Design review of a minibinder against SAS0884

The target was the putative phosphoesterase SAS0884 from Staphylococcus aureus.

Target sequence: MILGLALIPSKSFQEAVDSYRKRYDKQYSRIKPHVTIKAPFEIEDGDLDSVIEQVRARINGIPAVEVHATKASSFKPTNNVIYFKVAKTDDLEELFNRFNGEDFYGEAEHVFVPHFTIAQGLSSQEFEDIFGQVALAGVDHKEIIDELTLLRFDDDEDKWKVIETFKLA

Starting binder sequence: RARYQELGVSEEEARAYAERIQELPNDDPEIAEYIFEWLAREAEKFNTREEYIAFREQLIREGQ

However plausible, the structures and binding effects described here were computed, not measured.

In the P25Y variant, predicted recognition of the target was greatly improved over the starting design. The starting binder could not be placed reliably on the target, whereas the variant docked with Y25, in its second helix, against target K76 and P77. Proline lacks the amide hydrogen needed for helical hydrogen bonding, so the gain may have come from relieving the backbone as well as adding a ring. This became the working design.

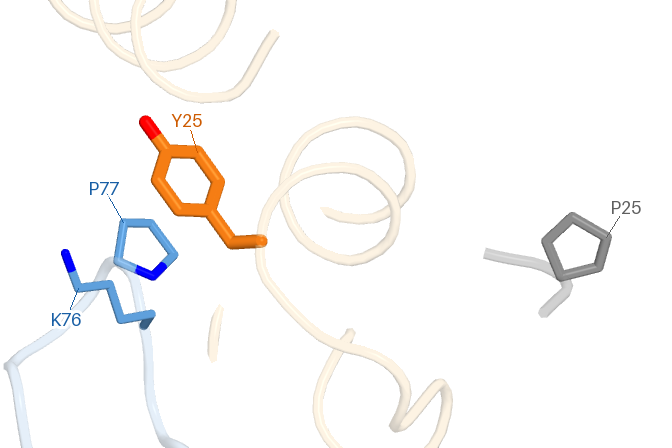
P25Y beside target K76 and P77, with the old binder laid onto the new pose, the old side chain in gray, the new one in orange and target residues in blue. These views use one predicted model apiece and draw its polar contacts as dashes; the text follows the consensus of the predictions, so the two can differ.

The L59S variant was predicted to bind less strongly than the working design. In the binder's fourth helix, L59 had only grazed target P77, and serine made no lasting contact. Binder N26 gained hydrogen bonds to target S74, but binder I31 lost its contact with target V113. A small polar residue may have given the helical bundle less support, and leucine was kept.

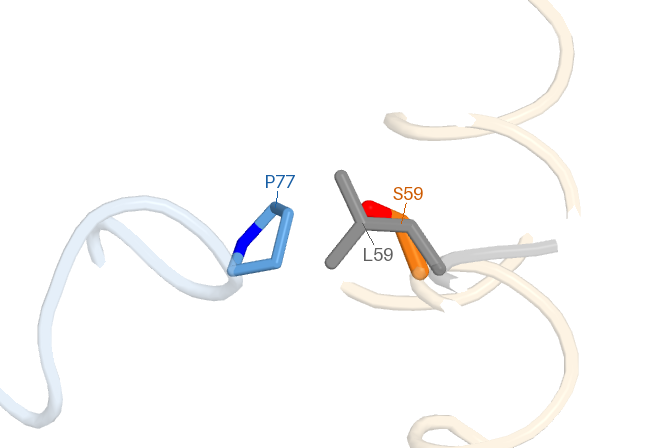
L59S shown with target P77.

Carrying L59I, the modelled complex appeared about as stable as that of the working design. Isoleucine rested more fully against target P77 than leucine had, without an evident benefit. Together with the serine result, this suggested that hydrophobic bulk mattered here more than exact shape. The edit was not adopted.

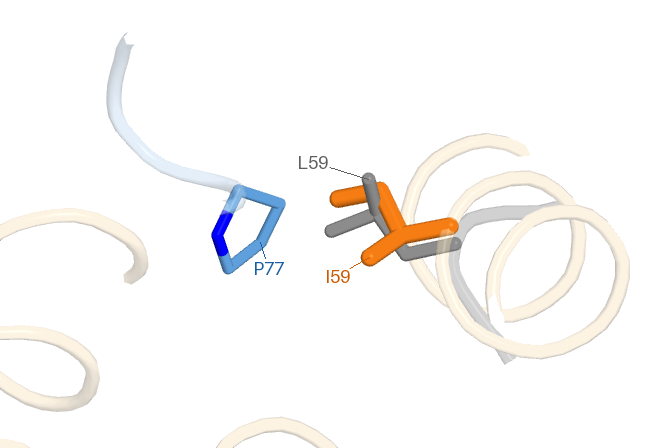
L59I shown with target P77.

In the D28A variant, computed recognition was roughly equal to that of the working design. D28, in a binder loop, had lain against target K85 and formed a salt bridge with it, while alanine only brushed target S73 and Y83. Binder E30 gained a hydrogen bond to target Y83 and packing against K85, which may have offset the loss. Aspartate was retained.

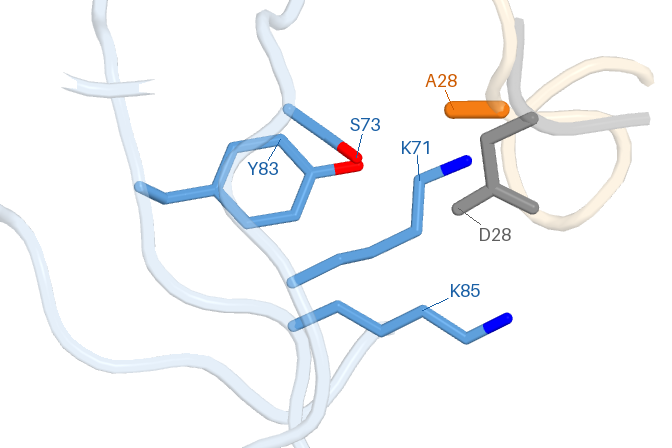
D28A among target K71, S73, Y83 and K85.

The E33M/Y34N variant was expected to bind less strongly than the working design. Both positions lay in the binder's third helix, where M33 met target V111 as glutamate had. Y34 had spread across target F75, T78, H110, V111 and V113, but asparagine reached only H110 and V111, hydrogen bonding to the latter's backbone. Binder E30 switched its salt bridge from target K85 to K88, and binder D27 and I31 lost their respective contacts with target K71 and V113. Removal of the broad ring was a likely cause, although the edits were not separated. Neither was kept.

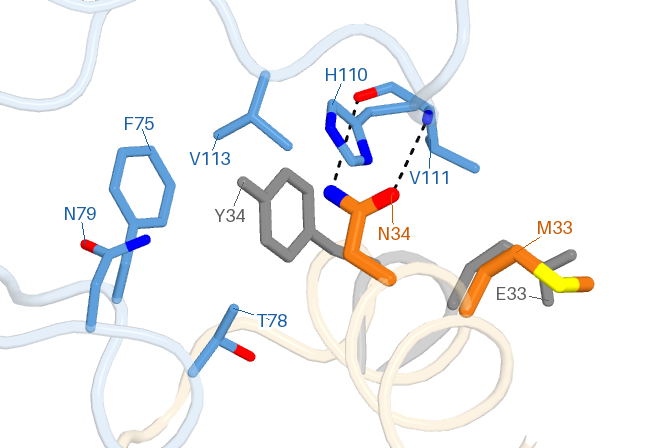
E33M/Y34N with target F75, T78, N79, H110, V111 and V113.

With Y52F, the predicted stability of the complex was about the same as for the working design. Neither ring at this fourth-helix position made sustained contact with the target, so the hydroxyl appeared dispensable. The working design stayed as it was.

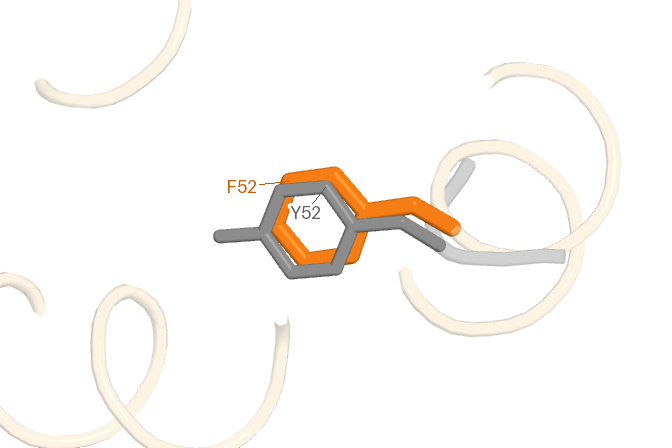
Y52F, with no target residue close enough to be drawn.

In the R41K variant, predicted recognition was about level with the working design. R41, in the binder's third helix, had hydrogen bonded to target H110, and the shorter lysine found no consistent partner. That bond evidently contributed little, perhaps because water could satisfy the same groups. The edit was not carried forward.

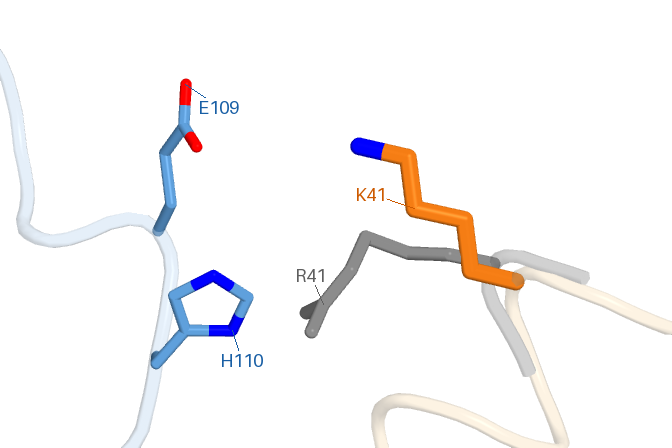
R41K near target E109 and H110.

The R41D variant was computed to bind about as strongly as the working design. Aspartate replaced the hydrogen bond to target H110 with a glancing contact, while binder E37 took up a hydrogen bond to that histidine. Tolerance of a charge reversal argued against any need for a positive residue here. Arginine stayed in place.

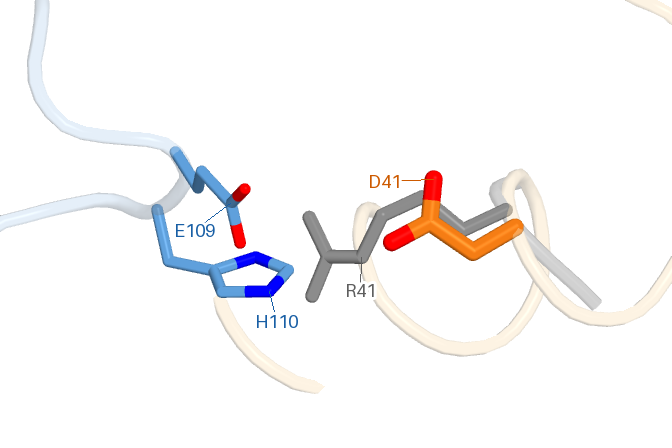
R41D near target E109 and H110.

Carrying Y25I, the modelled complex appeared about as stable as that of the working design. Isoleucine covered target K76 and P77, as tyrosine had. Binder N26 gained a hydrogen bond to the target S74 backbone, while binder D27 lost its backbone hydrogen bond to target K71 and binder I31 came away from target V113. An aromatic ring thus seemed unnecessary, and the earlier gain may have reflected removing proline, supplying a bulky side chain, or both. Tyrosine was kept.

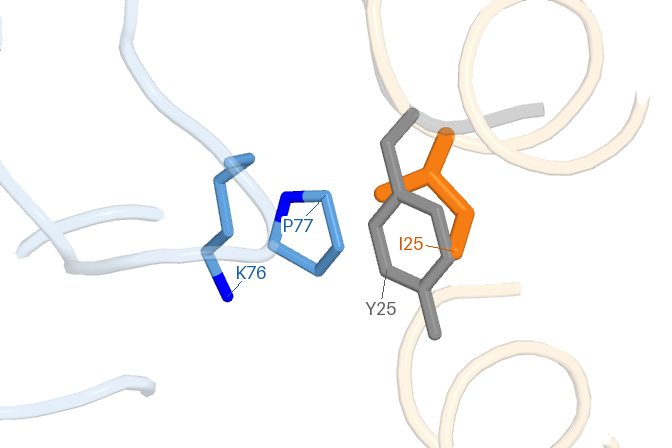
Y25I beside target K76 and P77.

In the N26W variant, predicted recognition was far poorer than in the working design. N26, in the binder's second helix, had hydrogen bonded to the backbone of target K76, and with tryptophan no reliable binding arrangement emerged. A compact amide can approach a backbone closely, and the much larger indole probably could not fit, though no dependable structure was available to confirm this. The edit was dropped.

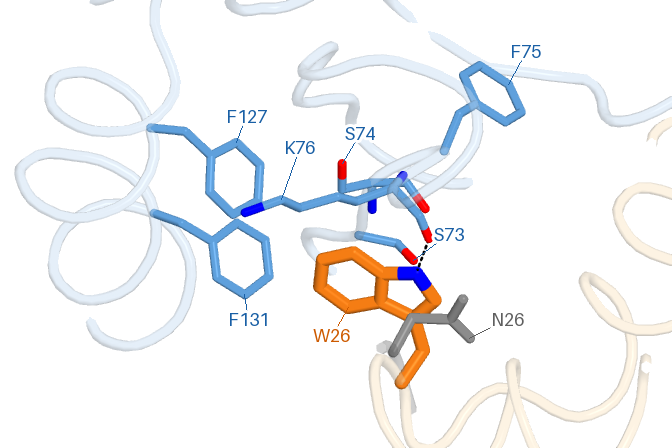
N26W with target S73, S74, F75, K76, F127 and F131.

The W38A variant was predicted to bind less strongly than the working design. From the binder's third helix, W38 had leaned on target P77 and T78, whereas alanine reached only T78. Proline rings pair well with aromatic faces, so uncovering P77 plausibly explained the decline. Tryptophan was retained.

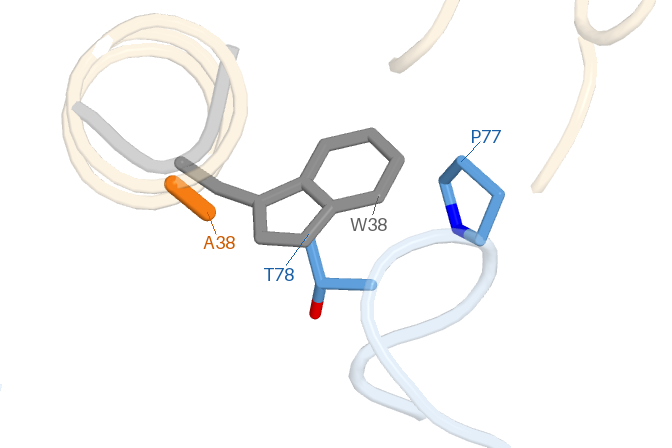
W38A beside target P77 and T78.

With I31L, the modelled complex appeared more stable than that of the working design. In the binder's third helix, isoleucine had contacted target V113, and leucine reached both V113 and F75. Binder N26 also gained a hydrogen bond to the target S74 backbone, while binder E37 lost one to the target V111 backbone. Leucine branches farther from the main chain, which probably suited this hydrophobic patch, and it also favors helices. This became the working design.

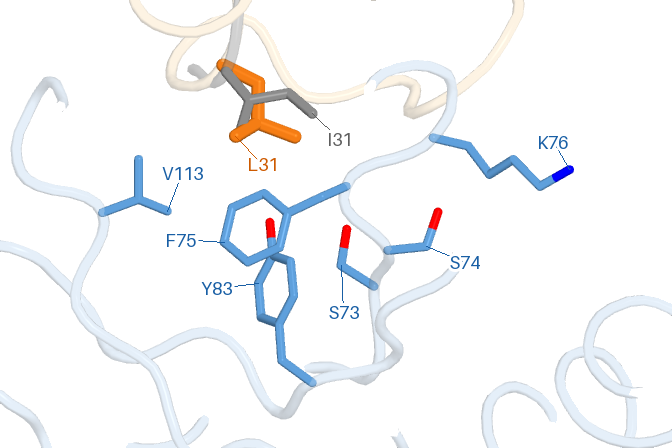
I31L among target S73, S74, F75, K76, Y83 and V113.

In the Y34H variant, computed recognition was poorer than in the updated working design. Histidine preserved the contacts with target F75, T78, V111 and V113 but lost H110, and binder E37 regained its hydrogen bond to the target V111 backbone. As in the variant containing Y34N, a smaller, more polar side chain seemed to cover this surface less well. Tyrosine was kept.

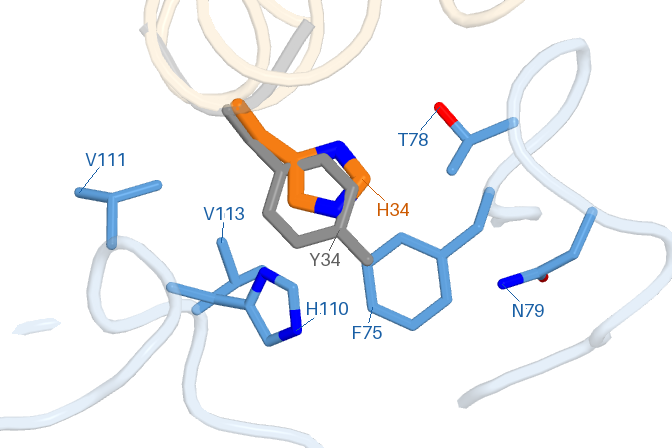
Y34H with target F75, T78, N79, H110, V111 and V113.

The R1M variant was expected to bind about as strongly as the working design. Neither residue at the binder's amino terminus engaged the target persistently. The bond from binder E37 to the target V111 backbone appeared here too, with no clear benefit, and the edit was not adopted.

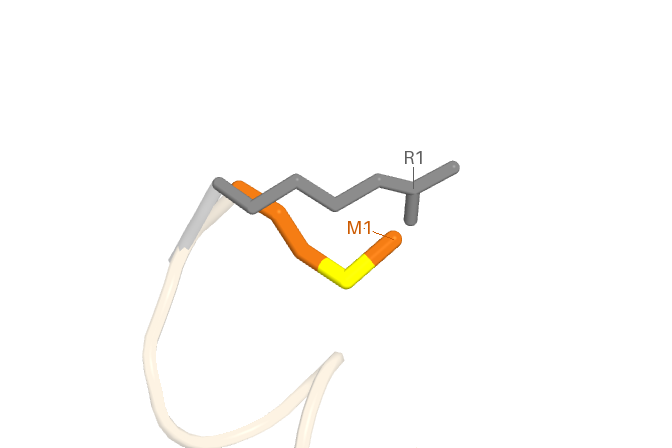
R1M, with no target residue close enough to be drawn.

Carrying Y25F/L31I, the complex was predicted to be less stable than that of the working design. Binder F25 still lay against target K76 and P77, but binder I31 lost target F75 while keeping V113. Binder N26 lost its bond to the target S74 backbone. New links, a salt bridge from binder D27 to target K71 and a hydrogen bond from binder E37 to the target V111 backbone, did not compensate. Undoing the favorable I31L edit was the likelier cause, although an effect of Y25F could not be excluded. Both edits were discarded.

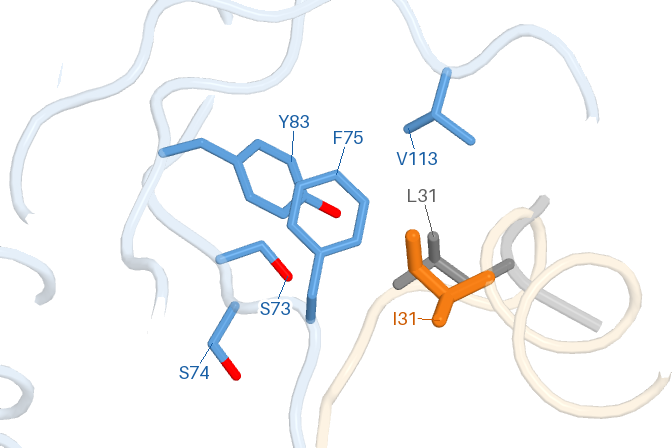
The L31I edit of the pair, with target S73, S74, F75, Y83 and V113.

In the A14V/R56L variant, predicted recognition was improved over the working design. Neither position, in the binder's second and fourth helices respectively, held a contact with the target before or after. Binder E37 regained its bond to the target V111 backbone, but that had also happened in neutral and poorer variants, so the contacts did not explain the gain. The more hydrophobic residues may have firmed up the binder's fold, though neither could be credited alone. Both entered the working design.

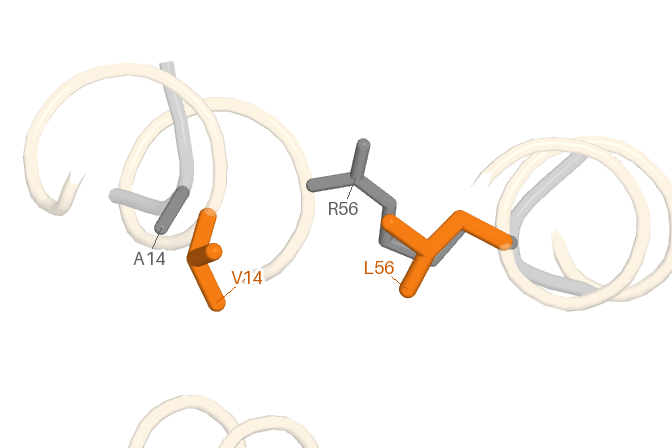
A14V/R56L, with no target residue close enough to be drawn.

The L31I variant was computed to bind less strongly than this working design. Isoleucine again kept target V113 and gave up F75. Binder D27 gained a salt bridge to target K71, and binder E37 settled against target H110 and V111, without making up the difference. Made alone, the reversal supported the inference that leucine's reach to F75 mattered, and leucine stayed.

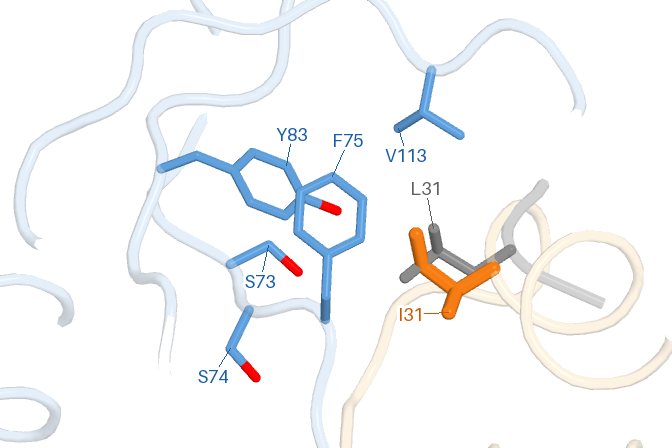
L31I with target S73, S74, F75, Y83 and V113.

The best design overall carried A14V/P25Y/I31L/R56L. It was predicted to bind far better than the starting design, and its interface was modelled with confidence.

Final binder sequence: RARYQELGVSEEEVRAYAERIQELYNDDPELAEYIFEWLAREAEKFNTREEYIAFLEQLIREGQ

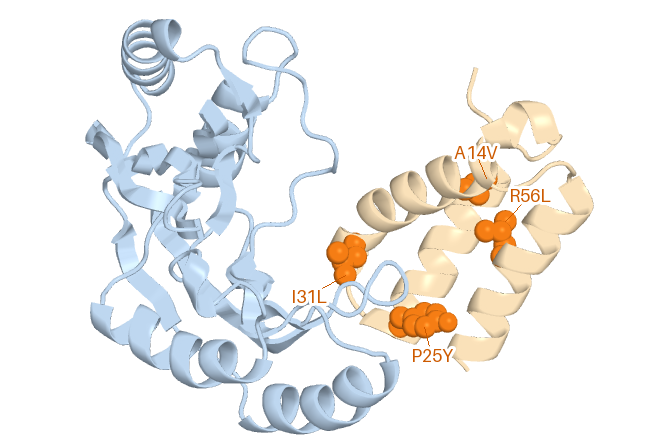
The whole final complex, with the target in pale blue, the binder in pale orange and the side chains that differ from the start as orange spheres.

Taken together, the predictions favored a binder that covered the target loops around F75 to T78 and H110 to V113 with well-fitted hydrophobic side chains. On the binder, that meant leucine at 31 to span target F75 and V113, tyrosine at 34 to bridge both loops, and tryptophan at 38 over target P77 and T78. Tyrosine or isoleucine served at binder position 25 and leucine or isoleucine at 59, joining binder I21 around target P77. The small amide of binder N26 suited the backbone of target S74 and K76, and away from the interface binder V14 and L56 were favored as a pair. The charged contacts of binder D28 and R41 appeared replaceable. The predictions weighed against binders with proline at 25, tryptophan at 26, isoleucine at 31, or smaller or more polar residues at 34, 38 and 59, even where new hydrogen bonds or salt bridges formed in exchange.